Mutating a helical minibinder against a DUF3168 domain

The target is a DUF3168 domain-containing protein from Burkholderiales: MSIQNQLFTLLSGGATLAGARIYPLTAPDGVVRPYITYQRIFSNSENVLSGSTNLFNTRMQIDMYALIYFDAISLAAQVDSLMSSWIVQNVSLLSRDFYEDAVKLFRVSVDYSIWH

The starting binder is a 90-residue minibinder: SKLLKKFKSKVKKKRRKLQRNHRVLNRLLLAYYKRELKAAKKSKNPKKEKKKAKKKYKRYKKAYKKFYKRAFKKAVKNLKKEYKKEKAQQ

Structure prediction before any mutation:
Amino acid sequence: MSIQNQLFTLLSGGATLAGARIYPLTAPDGVVRPYITYQRIFSNSENVLSGSTNLFNTRMQIDMYALIYFDAISLAAQVDSLMSSWIVQNVSLLSRDFYEDAVKLFRVSVDYSIWH
Amino acid sequence: SKLLKKFKSKVKKKRRKLQRNHRVLNRLLLAYYKRELKAAKKSKNPKKEKKKAKKKYKRYKKAYKKFYKRAFKKAVKNLKKEYKKEKAQQ
């Protein structure tokens, strides 16, 4: 199972404010808010002196979209709790807050480094 | 044994982390609720708007409690699997 599919399973099964509304890259038009999107920024393989390994480090961007800012922040806190409790090792790298004027949504964006 | 102590330590760490996050989110919810109550006092129908704010607060508080209870159960389940696997390798 790919790391993207594992992340989807974690987020969609987590009973957050977003429910099962977890989408790769972009969400469908008219999706109920709040929702989450995720995307891979990059993935690196980890090498050791004895050769290559099957260990990867993937940077994943997770975006929380909501009609009101409190919901975006609440969703981001729930996602942080799921990520910190996940058996897959990970750490948050940075967080950014936006207002997407074209769609009138708040967006909280968090990057995670994930080892798998 | 050392494995059992390691497992119990990991469970305690996960519990403390999740409890802290739950408390932080409840504090944010309360602050948001107080802001809605202030806005309701200045509205055209304060009684109706206060009732809406209280209903939303109760709904979110219940949802957060359910979320963190489920999150802890899932974290412990995963740690138990890890412990059993490591024990079987000894």
């Amino acid at each position: 199972m790919s790391i993207q599919n594992q992340l989807f399973t974690l987020l969609s099964g987590g009973a957050t404010l977003a429910g099962a509304r977890i989408y790769p890259l972009t969400a469908p038009d008219g999706v109920v808010r709040p929702y989450i999107t995720y995307q891979r920024i990059f993935s690196n393989s980890e090498n050791v002196l004895s050769g290559s390994t099957n260990l990867f480090n993937t940077r994943m961007q997770i975006d929380m979209y909501a009609l009101i800012y409190f919901d975006a922040i609440s969703l981001a806190a729930q996602v942080d709790s799921l990520m910190s409790s996940w058996i897959v090792q990970n750490v948050s790298l940075l967080s950014r807050d936006f207002y997407e004027d074209a769609v009138k949504l708040f967006r909280v964006s968090v990057d995670y480094s994930i080892w798998h | 044994s050392k494995l059992l102590k390691k497992f119990k330590s990991k469970v305690k760490k996960k519990r403390r982390k999740l409890q802290r996050n739950h408390r932080v989110l409840n504090r944010l919810l309360l602050a948001y609720y107080k802001r809605e109550l202030k806005a309701a006092k200045k509205s055209k129908n304060p009684k109706k708007e206060k009732k809406k704010a209280k209903k939303k607060y109760k709904r979110y508080k219940k949802a957060y409690k359910k979320f963190y209870k489920r999150a802890f159960k899932k974290a412990v389940k995963n740690l138990k699997k890890e412990y059993k696997k490591e024990k079987a390798q000894q």

The site on the target combines hydrophobic side chains, including Leu17, Ile68, Phe70 and Ile87, with a helical surface bearing Asp71, Ser74, Asp80, Ser81 and Ser84. Exposed backbone around Gly13 lies alongside. The binder presents two helices, with residues 14 to 32 making the contacts from the first and residues 60 to 78 those from the second. All structures and binding effects here are computed, not measured. Each variant is compared with the parent sequence, the best design up to that point.

1. K10R+Y64F is predicted to strongly favor binding to the target. The binder's Tyr64 hydrogen-bonds to target Ser74, whereas Phe64, lacking the hydroxyl, nestles against target Leu17, Phe70 and Ser74. Binder Tyr60 also gains contact with target Leu17, and binder Glu82 with target Ile87. Position 10 makes no lasting contact as either Lys or Arg, so better hydrophobic packing at 64 is the likelier cause, though it is not isolated. This variant becomes the parent sequence.

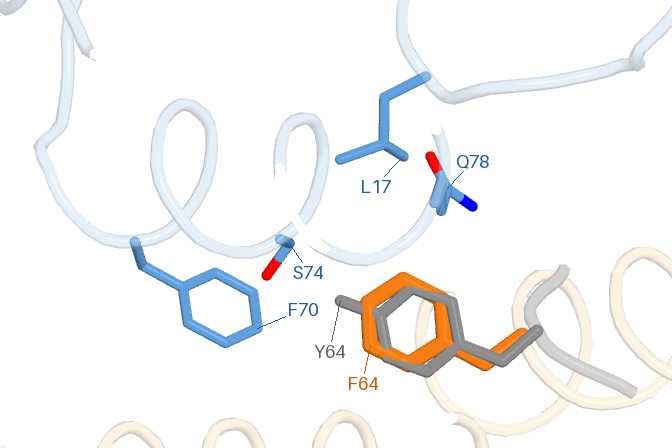
Y64F beside target Leu17, Phe70, Ser74 and Gln78, with the old side chain in gray, the new one in orange and target residues in blue. These views use one predicted model apiece and draw its polar contacts as dashes; a bond that most other predictions lack is treated as absent in the text.

2. With Y32E+F64L installed, the binder is expected to be far inferior. No reliable bound structure emerges, so only the old contacts can guide us. Binder Tyr32 rests on target Ile68 and Phe70, an unwelcoming surface for a carboxylate, and Leu may fill the space at 64 less well than a ring.

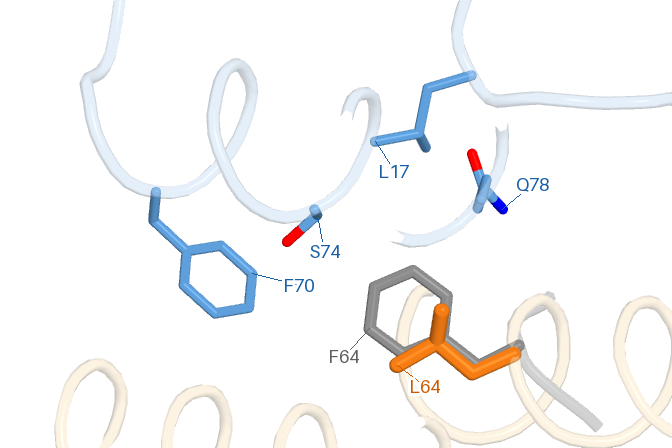
F64L with target Leu17, Phe70, Ser74 and Gln78.

3. L18Y+Y60V severely compromises predicted affinity for the target, and the binder's placement becomes uncertain. In the parent sequence, Leu18 touches target Ser81, while Tyr60 lies against target Leu17 and Phe70 and hydrogen-bonds to Asp71. Val has neither that reach nor a hydroxyl, and the bulkier Tyr18 may add crowding.

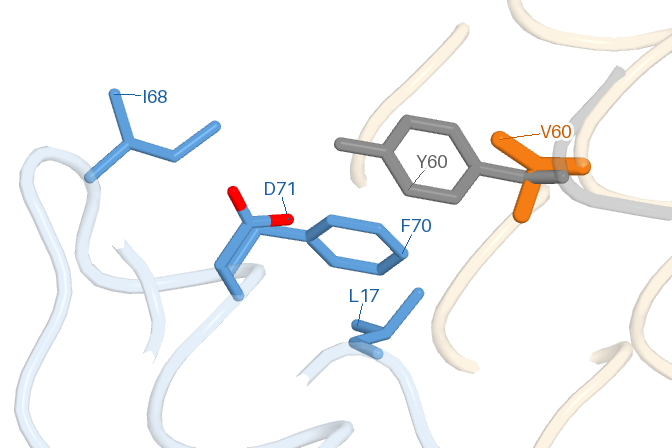
Y60V, laid onto the earlier design's pose, with target Leu17, Ile68, Phe70 and Asp71.

4. K14Q+Y32H favors binding in the model. On the first helix, Lys14 hydrogen-bonds to the backbone of target Ser84, and the neutral Gln14 leans on Ser85 instead. The smaller ring of binder His32 keeps target Phe70 but lets go of Ile68. These contacts do not readily explain the gain. Both mutations are carried into the new parent sequence.

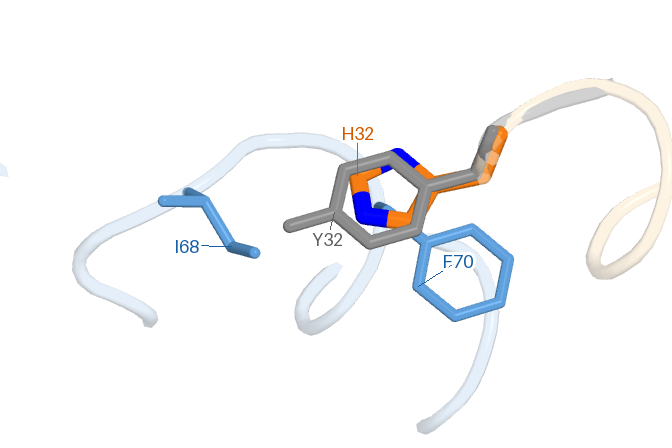
Y32H with target Ile68 and Phe70.

5. With H32F+K74E, the binder is predicted to be much weaker. Binder Phe32 regains target Ile68 while keeping Phe70, and binder Gln14 adds a hydrogen bond to target Ser85. However, the parent's Lys74 donates a hydrogen bond to the backbone of target Gly13, and Glu74 finds no stable partner. The charge reversal may be costly, but either mutation could be responsible.

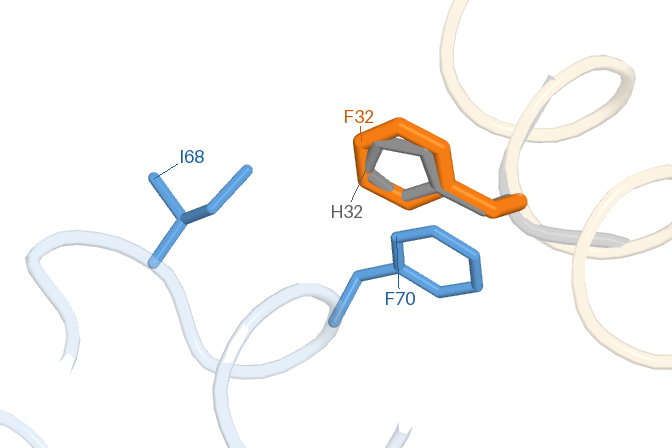
H32F with target Ile68 and Phe70.

6. N21H+Y60W lowers predicted affinity. Binder His21 preserves Asn21's hydrogen bond to target Ser81 and also touches Asp80. Binder Trp60 retains target Leu17 but loses Phe70 and the bond to Asp71, which now forms a salt bridge with binder Lys56. Despite this and other new contacts, the larger ring seems an imperfect substitute for Tyr.

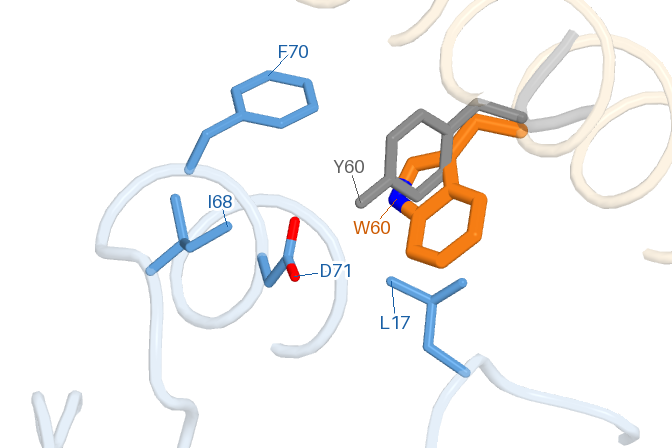
Y60W with target Leu17, Ile68, Phe70 and Asp71.

7. N21D+L79Y has a roughly neutral influence on computed binding. Binder Asp21 still bonds to target Ser81 but brings a negative charge near Asp80, perhaps offset by a new salt bridge from binder Lys17 to that residue. Binder Tyr79 reaches target Ile87, where Leu79 had no regular partner. Elsewhere in the binder, Gln14 gains hydrogen bonds, while Phe64 loses target Ser74 and Lys74 loses target Gly13. The parent sequence stays.

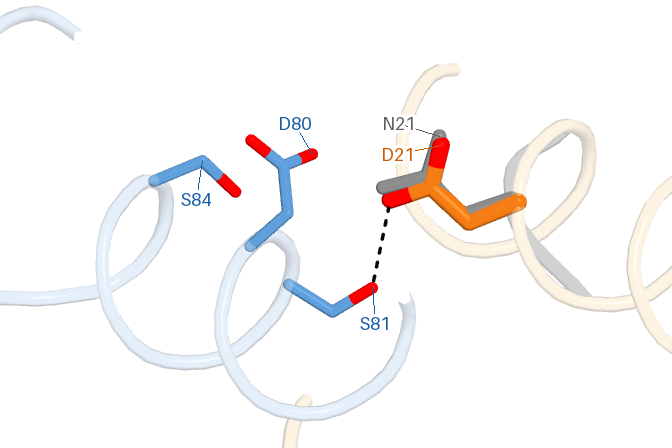
N21D with target Asp80, Ser81 and Ser84.

8. With N21D+A39K, the binder is expected to be about equivalent. Binder Asp21 again keeps target Ser81 despite the nearby Asp80, and position 39 stays clear of the target. The bond from binder Lys74 to target Gly13 disappears again without evident cost, so its loss alone is unlikely to explain variant 5.

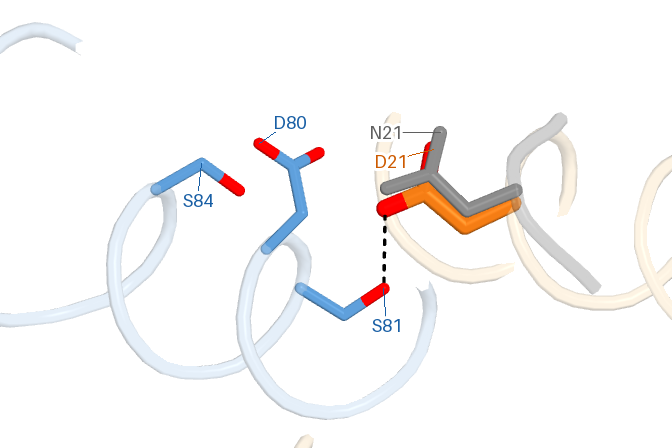
N21D with target Asp80, Ser81 and Ser84.

9. K17E+N21I sharply reduces predicted affinity. The binder's Lys17 rests against target Ser84, whereas Glu17 sits close to the like-charged Asp80. Binder Ile21 touches target Ser81 but cannot hydrogen-bond through its side chain, and binder Tyr68 loses its hold on that serine too. Repulsion and an unsatisfied serine hydroxyl are both plausible causes.

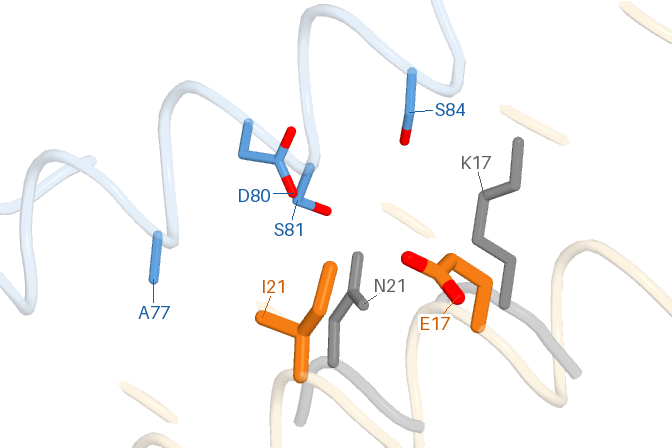
K17E+N21I with target Ala77, Asp80, Ser81 and Ser84.

10. L30A+L79Y leaves modelled binding essentially unchanged. Binder position 30 has no persistent contact before or after, and Tyr79 now only grazes target Ser84 and Ser85. New hydrogen bonds from binder Gln14 to these serines bring no net benefit. With variant 7, this suggests that position 79 is peripheral.

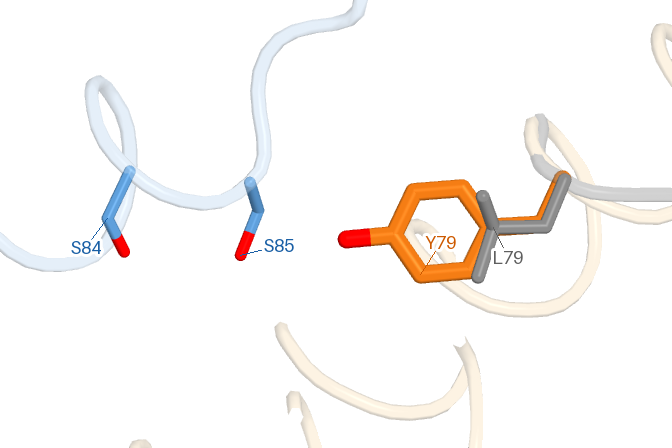
L79Y with target Ser84 and Ser85.

11. With L25F+Y68F, the binder is predicted to be greatly inferior. Binder Phe25 keeps Leu25's contact with target Ser74 and extends to Phe70, while binder Phe64 loses target Phe70 and binder Phe67 loses target Thr16. The added bulk may displace the second helix. Meanwhile, binder Phe68 lacks the hydroxyl that bonded to target Ser81 and only brushes that residue.

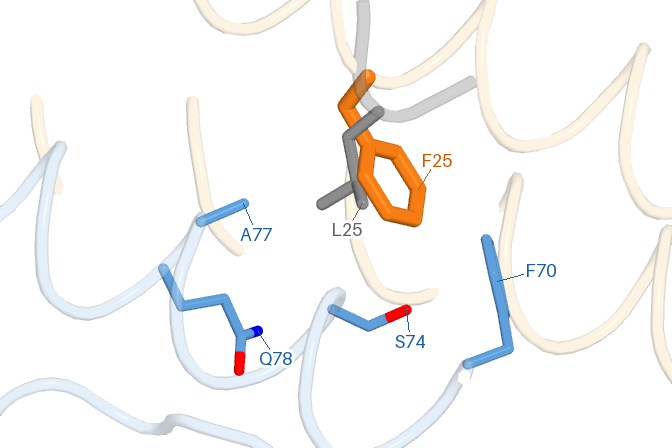
L25F with target Phe70, Ser74, Ala77 and Gln78.

12. L28Y+F64Y heavily compromises computed affinity. Binder position 28 only skims target Phe70 as either Leu or Tyr. Restoring the binder's Tyr64 brings back the hydrogen bond to target Ser74 at the expense of packing against Leu17 and Phe70. This mirrors variant 1 and strengthens the inference that a nonpolar ring suits this spot better.

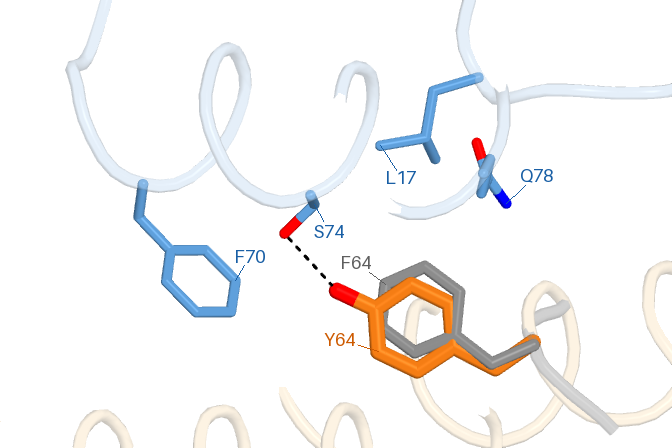
F64Y with target Leu17, Phe70, Ser74 and Gln78.

13. H32A+E82R is predicted to strongly disfavor binding. Binder Ala32 is too short to reach target Phe70 as His did, and binder Arg82 abandons Glu82's contact with target Ile87. The binder shifts, and its Gln14, Tyr68 and Arg70 each lose contacts. The mutated residues sit at opposite ends of the interface and may help hold its orientation.

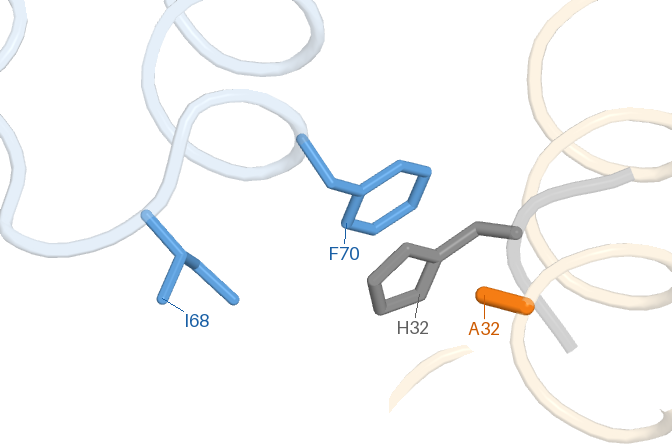
H32A with target Ile68 and Phe70.

14. With L25V+Y60H, the binder is expected to be far poorer, and its bound position cannot be assigned with confidence. Val is shorter than the binder's Leu25, which meets target Ser74. His60 keeps a polar ring but probably cannot span target Leu17, Phe70 and Asp71 as Tyr does.

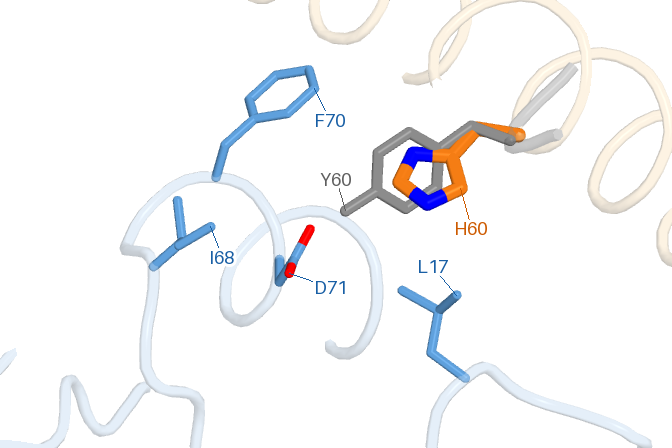
Y60H with target Leu17, Ile68, Phe70 and Asp71.

15. Y68S+R70Q greatly weakens predicted affinity, leaving no dependable model of the complex. The parent's Tyr68 both covers and hydrogen-bonds to target Ser81, and its Arg70 bonds to the backbone of target Gly13. Ser and Gln can also donate hydrogen bonds, but they may be too short to reach these partners.

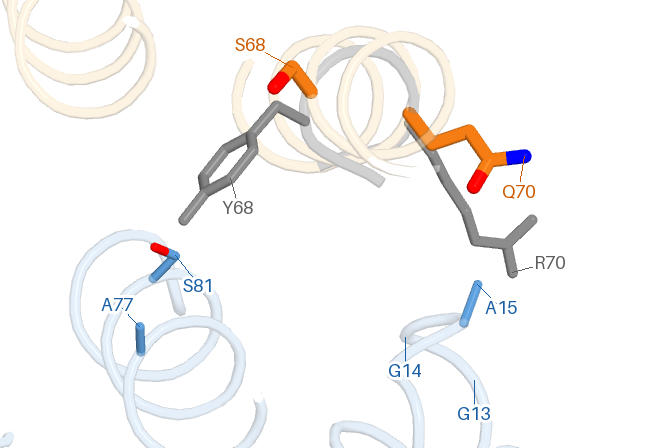
Y68S+R70Q, laid onto the earlier design's pose, with target Gly13, Gly14, Ala15, Ala77 and Ser81.

16. Q14K+L29F strongly disfavors binding in the model. Binder Lys14 trades Gln's contact with target Ser85 for the original backbone bond to Ser84. Binder Phe29 meets target Phe70 as Leu did, but binder Phe64 loses target Phe70 and binder Phe67 loses target Thr16. The same losses occur in variant 11, suggesting crowding again, although the reversion at 14 may contribute.

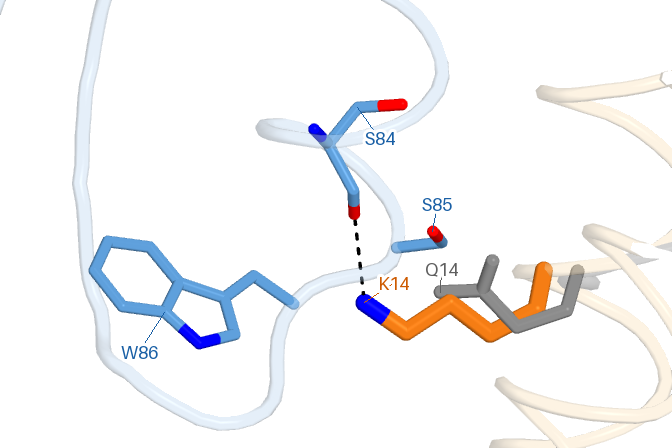
Q14K with target Ser84, Ser85 and Trp86.

17. With F64E+F67L, the binder is predicted to be much worse, and no convincing binding mode remains. Binder Glu64 would put a charge against target Leu17 and Phe70. The parent's Phe67 spreads across target Gly14, Thr16, Gln78, Ser81 and Leu82, a broad surface that Leu probably covers less well.

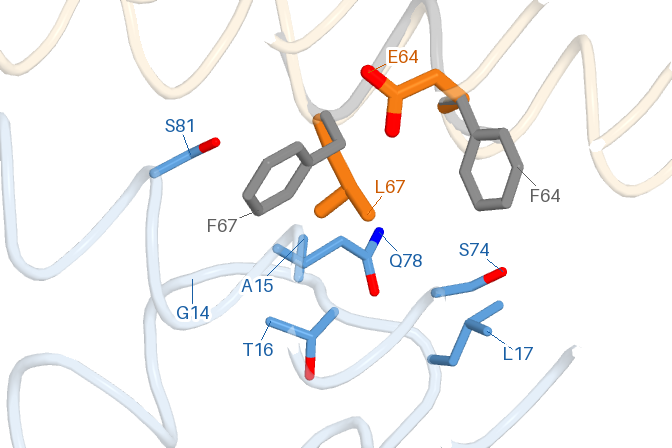
F64E+F67L, laid onto the earlier design's pose, with target Gly14, Ala15, Thr16, Leu17, Ser74, Gln78 and Ser81.

18. K17M+Y60S markedly compromises predicted affinity, and the bound arrangement is again unresolved. Met removes the charge from the binder's Lys17, which lies against target Ser84. Binder Ser60 keeps a hydroxyl but lacks the ring that meets target Leu17 and Phe70 and carries that hydroxyl out to Asp71.

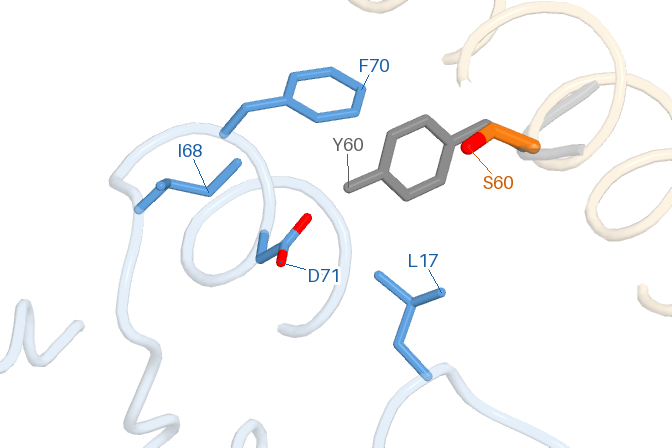
Y60S, laid onto the earlier design's pose, with target Leu17, Ile68, Phe70 and Asp71.

The best design overall is variant 4, which carries K10R+K14Q+Y32H+Y64F. It is predicted to bind far better than the starting binder, and its interface is modelled with confidence.

Its sequence is: SKLLKKFKSRVKKQRRKLQRNHRVLNRLLLAHYKRELKAAKKSKNPKKEKKKAKKKYKRYKKAFKKFYKRAFKKAVKNLKKEYKKEKAQQ

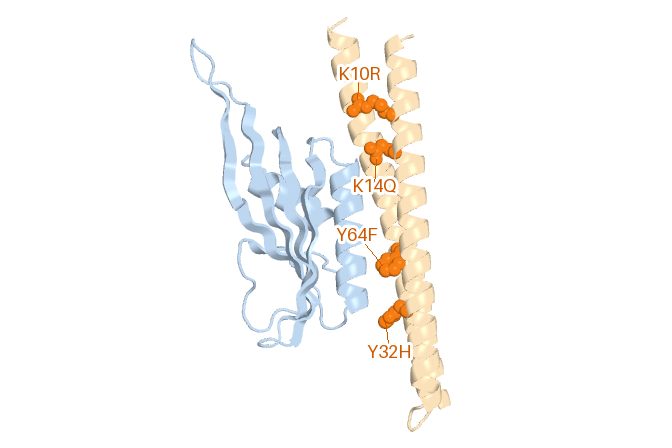
The whole final complex, with the target in pale blue, the binder in pale orange and the side chains that differ from the start as orange spheres.

Because the mutations come in pairs, the preferences of individual positions remain inferences. The predictions favor an aromatic core on the binder's second helix: Tyr60 to join target Leu17 and Phe70 with Asp71, Phe64 for nonpolar packing beside it, Phe67 across the surface around target Thr16 and Leu82, and Tyr68 to bond to target Ser81. Long side chains surround this core, with binder Arg70 and Lys74 near target Gly13 and binder Glu82 against target Ile87.

On the first helix, they favor Leu at 25 and 29, His at 32 against target Phe70, Gln at 14, Lys at 17 and a hydrogen-bonding partner for target Ser81 at 21, where Asn and Asp both serve. Binder positions 30, 39 and 79 appear tolerant of the substitutions tried. The changes to avoid, by these predictions, are shrinking the core rings, replacing Tyr60, adding a hydroxyl or charge at 64, crowding positions 25 and 29, and placing acidic residues at 17, 32 or 74.